Fitting a nanobody to a UPF0102 protein

The starting design is a nanobody that rests its framework and CDR loops against a helical face of UPF0102 protein HUU16_20355, from an Omnitrophica bacterium, while CDR3 follows a neighbouring strand. All structures and outcomes here are computed predictions, plausible but untested by experiment.

Target: MVRRYLTGKGLAILEQNFHTPRGEIDLIARDEATLVFIEVKMRRGNAHGAPAEAVDGRKRRRMLLAALEYLSGFPDSCDCRFDVIALAVDPQGLARLDHFPNAFEATGEDLP

Starting binder: QVQLQESGGGLVQAGGSLRLSCTASGRTSSVSIMGWFRQAPGKEREFVATVSSSDGITDYADSVKGRFTISRDNAKNTVYLQMNSLKPEDTAVYYCAALFLISSSRRPYGLYWGQGTQVTVSS

A model of the two together, with the target as the first chain:
Amino acid sequence: MVRRYLTGKGLAILEQNFHTPRGEIDLIARDEATLVFIEVKMRRGNAHGAPAEAVDGRKRRRMLLAALEYLSGFPDSCDCRFDVIALAVDPQGLARLDHFPNAFEATGEDLP
Amino acid sequence: QVQLQESGGGLVQAGGSLRLSCTASGRTSSVSIMGWFRQAPGKEREFVATVSSSDGITDYADSVKGRFTISRDNAKNTVYLQMNSLKPEDTAVYYCAALFLISSSRRPYGLYWGQGTQVTVSS
């Protein structure tokens, strides 16, 4: 489901379940020139709310470290972003997918 | 655009110390993580240490824990690597790395590498 969604959006999947001693990334894809590091979250039931898009600070840090290790094999600078995909199954068994691009919050340094 | 300038490398005897520094200049407003990797001849570039800009938490490779300390001066956009109790196996080119994340730019920043600084530890 997630792979079909991503390829339908024009992303090329590069890696699945990339793992290092310091962290892991569920999916690595390319959107044109940008590398996209993706966390897939599974939610049990959503009768009381939408799937959460947030990634806690420890998980965020583990993803950043894994991304740095992935990128250490490429000597050139590159653009990247971090996305979250939330999957949920409602009580009727219907699957839902929510995609949250750039799920890590930026600091406010570039704001007016 | 973004430039990373390393300094502090050199030749040192085993057991000695060196302090590396890396200053980020240019559009540095959204640095998320900075750190150090190293590459010995014939080997892949390997993780050494990082410090997160958001919470200040550090991470180290097992091979350097207890000997190396990473720190950051936010006012100067500079990261330091204090390397103590150096061993011949620490000999490598040390690269500064910075990962910039932005939330809404058509031209997102990504990973940047410095040019590297040589550290040589003689026995």

Numbering is sequential along each chain, not by an antibody scheme. Binder I33, F37, T50 and L99 cover the target's helical leucines L64, L65 and L68. At one end, binder D55 forms a salt bridge with target R61; at the other, binder L111 and W113 meet target L71, S72 and the following loop.

1. What happens with S29G, I33T, I102L and L111I? Predicted affinity hardly moves, so the starting design remains the current lead. The smaller binder T33 gives up target L64 and L65, while I111 reaches target L68 and preserves the backbone hydrogen bonds to S77 and C78. The changes may be minor, or may cancel.

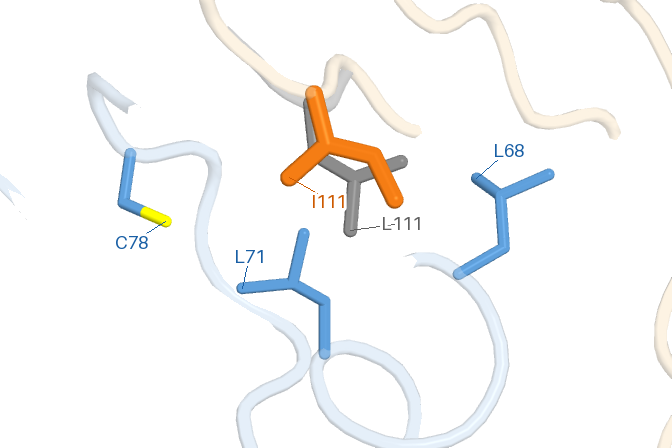
Binder L111I beside target L68, L71 and C78, with the old side chain gray, the new one orange and target residues blue. These views use one predicted model apiece and draw its polar contacts as dashes; the discussion ignores those that don't recur across predictions.

2. How do L99F and G110T fare? They are expected to help, and the mutant becomes the current lead. Binder F99 keeps target L64 and trades F82 for A67, L68 and C80, while binder T110 hydrogen-bonds to target D79. The ring plausibly fills this hydrophobic patch better, though either substitution could be responsible. Binder D55 loses its salt bridge.

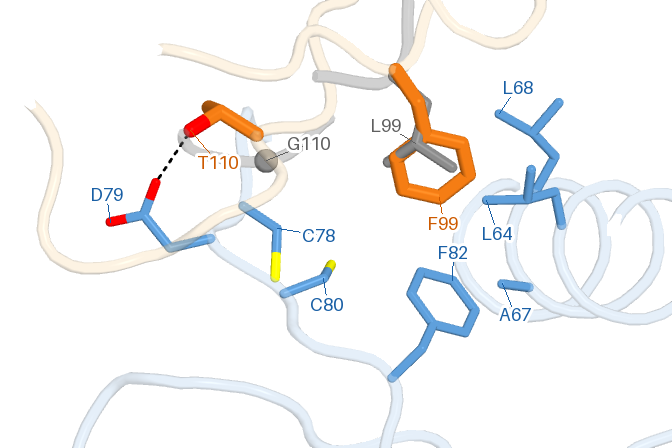
Binder L99F and G110T with target L64, A67, L68, C78, D79, C80 and F82.

3. What about S32H, I33L, Y109T and L111F? Predicted affinity falls, and they are dropped. Binder Y109 lies against target L64, C80, F82 and F104; threonine retains only C80, including the backbone hydrogen bond. Losing that aromatic cover is a likely cost. Binder F111 touches the same residues as the leucine it replaces.

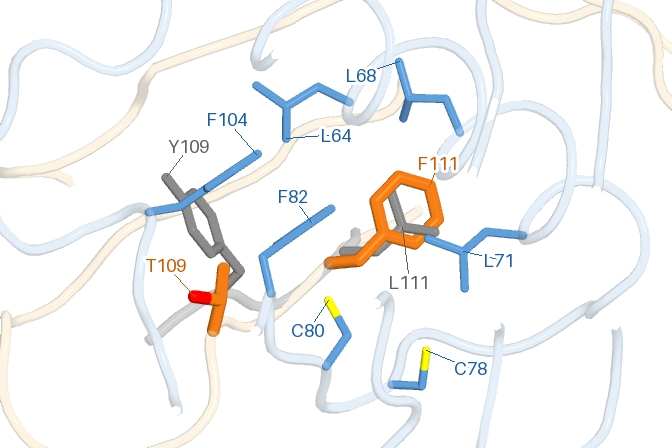
Binder Y109T and L111F with target L64, L68, L71, C78, C80, F82 and F104.

4. Where do S32V, R107G and P108I take the design? This mutant is predicted to bind more tightly and becomes the current lead. Binder G107 gives up arginine's salt bridge to target D79, and binder I108 settles against D79, leaving proline's contacts with target R81, N102 and E105. The contacts offer no clear explanation; perhaps a more flexible loop seats better.

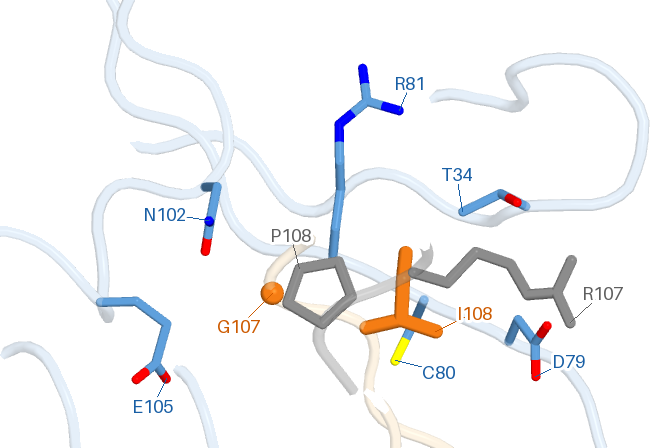
Binder P108I and R107G near target T34, D79, C80, R81, N102 and E105.

5. What do L101S, I108Y and L111Q do? Expected binding stays level, and none is kept. Binder Y108 leaves target D79 for T34 and R81, hydrogen-bonding to the latter. Binder Q111 loses target L68 but bonds to the backbone of D76 and C78. New hydrogen bonds may only repay the cost of removing water from polar groups.

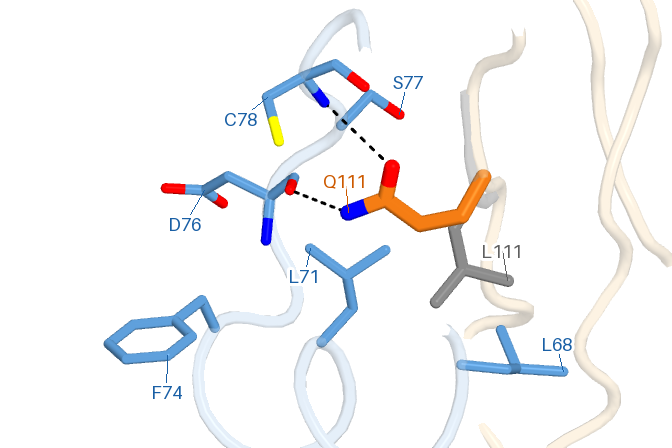
Binder L111Q among target L68, L71, F74, D76, S77 and C78.

6. How does a mutant with D59N, L101W, S105W and Y112F compare? It is predicted to bind more weakly and is set aside. Neutral binder N59 loses the salt bridge that D59 makes to target R61 in the current lead. That may outweigh binder W101's new contact with target E105 and A106, but the other substitutions could also be responsible.

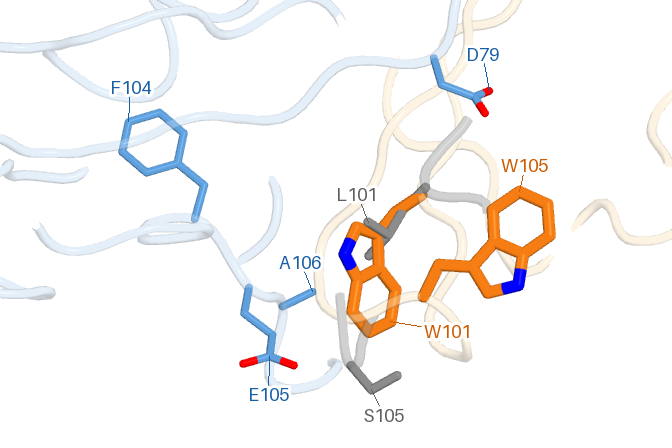
Binder L101W and S105W near target D79, F104, E105 and A106.

7. What follows from F99M, R106T and Y109W? Together they are expected to hurt, so the current lead stands. Binder M99 gains target L68 but loses A67 and C80. Binder W109 keeps tyrosine's hydrophobic partners but not its hydrogen bond to target R60, and binder D59's salt bridge also goes. Shape and polar bonding may matter as well as hydrophobicity.

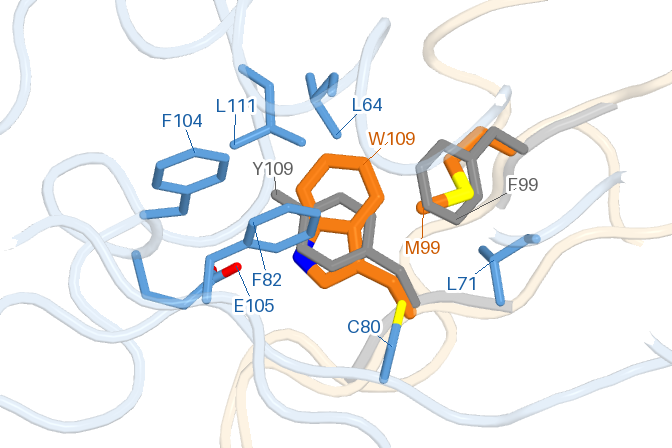
Binder Y109W and F99M with target L64, L71, C80, F82, F104, E105 and L111.

8. And I57V with R106K? Predicted affinity is about the same, and neither is retained. Binder V57 still rests on target R61, and binder K106 hydrogen-bonds to target N102 through its backbone. Both substitutions preserve side-chain character, which fits the outcome.

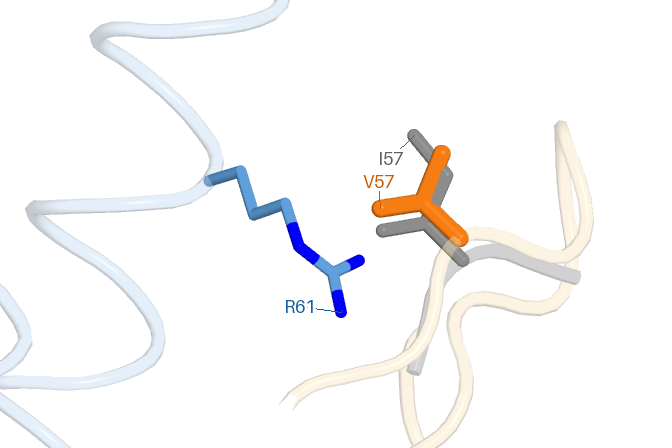
Binder I57V beside target R61.

9. What comes of V32I, G107R and I108L? No real change in binding is predicted, and the current lead stays. The restored binder R107 now forms a salt bridge with target E105, but binder L108 leaves target D79, and binder I33 and Y109 slip off target L64. Gains and losses may balance.

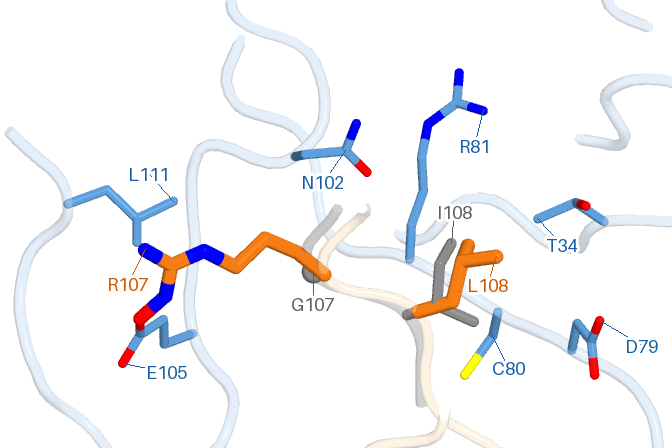
Binder G107R and I108L near target T34, D79, C80, R81, N102 and E105.

10. How do D59R and F99W play out? Predicted affinity holds steady, and the pair is not adopted. Binder W99 keeps phenylalanine's partners, adds target L68 and hydrogen-bonds to the backbone of target L64. Binder R59, now positive, loses the salt bridge to target R61. The site appears to accept a larger ring, though one substitution could mask the other.

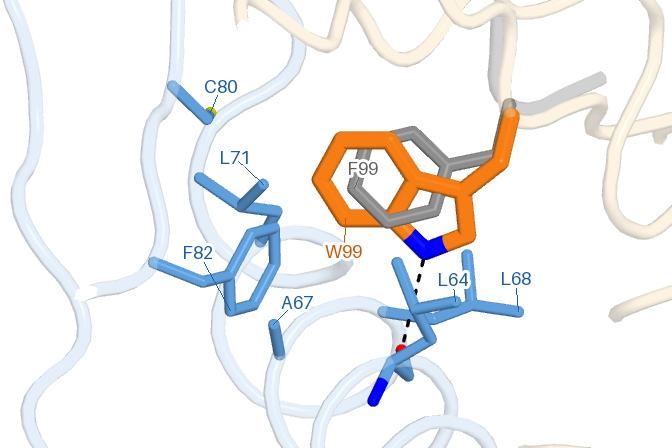
Binder F99W among target L64, A67, L68, L71, C80 and F82.

11. What is the effect of S30N, S104P and L111F? Weaker binding is predicted, and the mutant is discarded. Binder N30 makes no lasting contact, and P104 only grazes target E105. Binder F111 stays on target L68 and L71, but its backbone hydrogen bond shifts from target S77 to C78. The ring may fit awkwardly, though the contacts do not establish that.

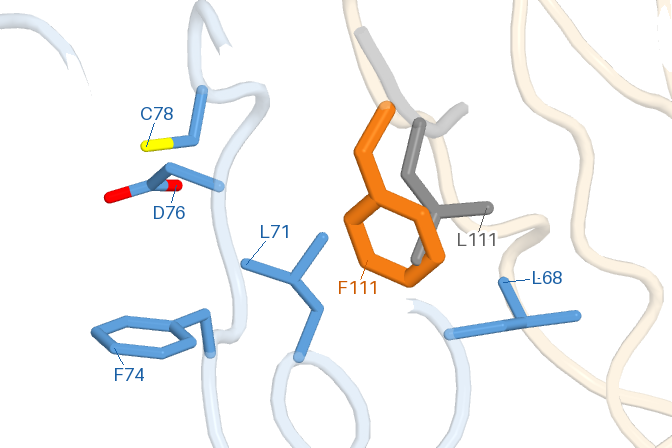
Binder L111F with target L68, L71, F74, D76 and C78.

12. Do I57V, I108F and Y112S alter anything? Expected binding is much the same, so none carries forward. Binder F108 rests on target R81 instead of D79, and binder S112 loses only a glancing contact with target S77. These positions seem tolerant.

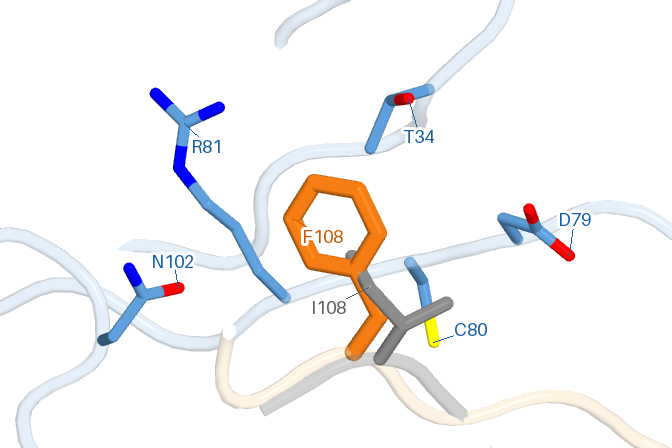
Binder I108F near target T34, D79, C80, R81 and N102.

13. What if S30G, I33T, S104P and L111M come together? Predicted affinity rises, making this the current lead. Binder P104 gains target D110, and binder M111 keeps target L68 and L71 without the hydrogen bond to S77. Binder T33 leaves target L64, while binder F99 regains target L68. Flexible methionine may suit the helix, but no substitution is isolated, and I33T and S104P also appear in mutants that bring no gain.

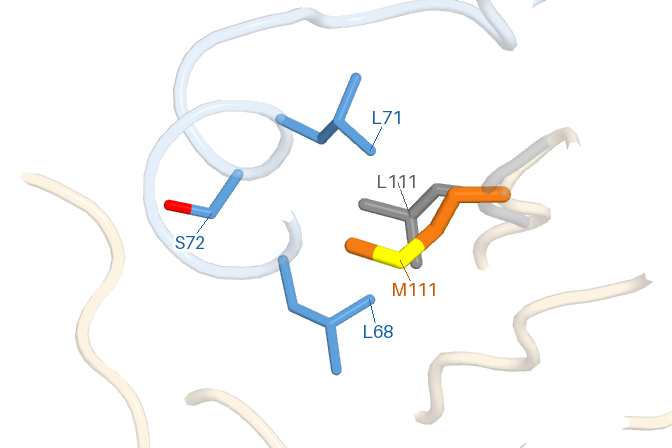
Binder L111M against target L68, L71 and S72.

14. How about F99L, S105T and M111F? The combination is expected to hurt and is dropped. Binder L99 retains only target L64, losing L68, L71, C80 and F82, which suggests an underfilled hydrophobic patch. Binder F111 keeps methionine's partners, yet could again contribute.

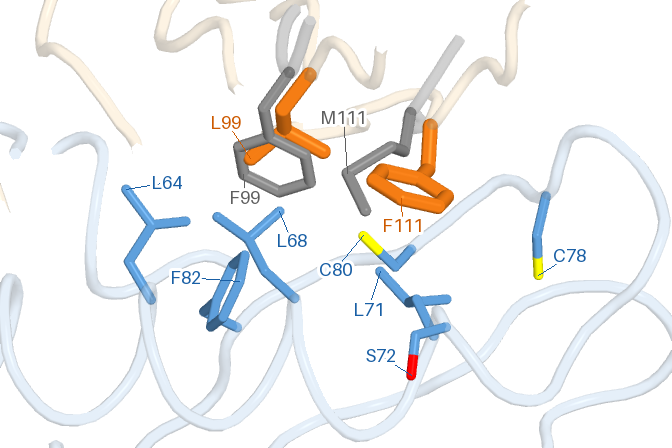
Binder M111F and F99L with target L64, L68, L71, S72, C78, C80 and F82.

15. What do S29L, T50A and S105T bring? Predicted affinity falls, leaving the current lead in place. Only faint contacts disappear: binder position 29 with target L111, position 50 with target L68, and position 105 with target D110. These do not readily explain the result.

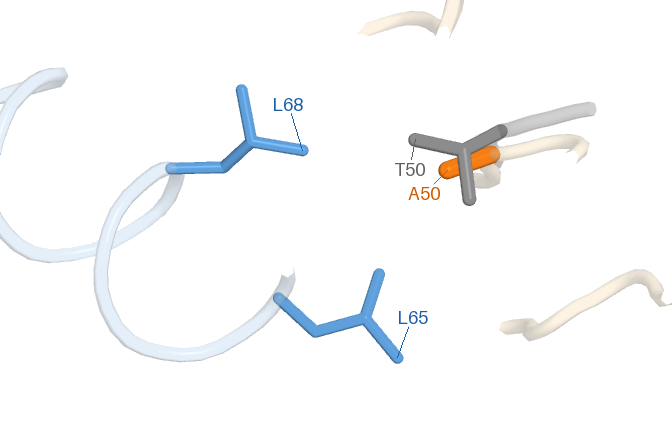
Binder T50A beside target L65 and L68.

16. How does the design respond to S105Y, R106Y, I108K and Y112W? It is predicted to bind more weakly, and they are not kept. Binder Y106 preserves the backbone hydrogen bond to target N102, and binder K108 touches target D79 without forming a salt bridge. The added rings find no new partners, but the cause of the decline is unclear.

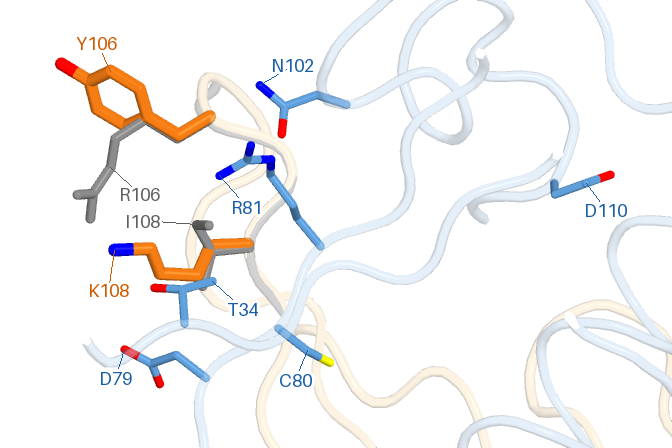
Binder I108K and R106Y near target T34, D79, C80, R81, N102 and D110.

The best design overall is mutant 13, which carries S30G, S32V, I33T, L99F, S104P, R107G, P108I, G110T and L111M. It is predicted to bind far more tightly than the start, with a confidently modelled interface.

Final binder: QVQLQESGGGLVQAGGSLRLSCTASGRTSGVVTMGWFRQAPGKEREFVATVSSSDGITDYADSVKGRFTISRDNAKNTVYLQMNSLKPEDTAVYYCAAFFLISPSRGIYTMYWGQGTQVTVSS

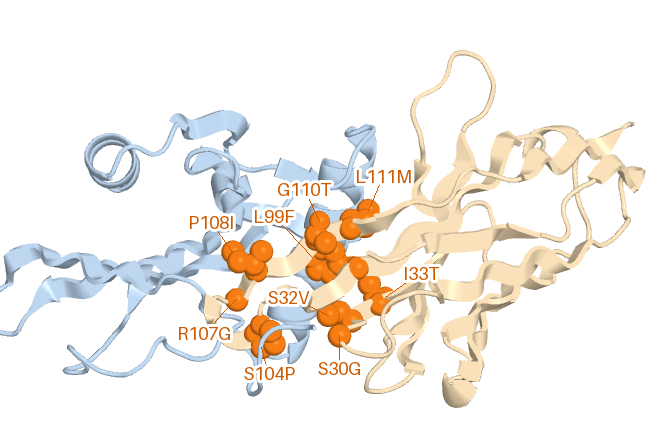
The final complex, with the target pale blue, the binder pale orange and side chains that differ from the start as orange spheres.

What does this target want? The predictions favor hydrophobic cover for target L64, L68, L71, C80, F82 and F104, supplied by an aromatic ring at binder 99, tyrosine at 109 and a nonaromatic hydrophobic side chain such as methionine at 111. Binder F37, F47 and W113 extend the contact along the helix. Around this core, the backbone of binder Y109 pairs with target C80, binder T110 hydrogen-bonds to target C78, and binder I57 and the acidic D59 hold target R61. Binder 108 accepts several hydrophobic or aromatic side chains.

The predictions disfavor shrinking binder 99 or 109, adding bulky rings around 105 and 106, and placing phenylalanine at 111, which accompanies lower predicted affinity every time it appears. Because every mutant combines substitutions, these preferences remain inferences.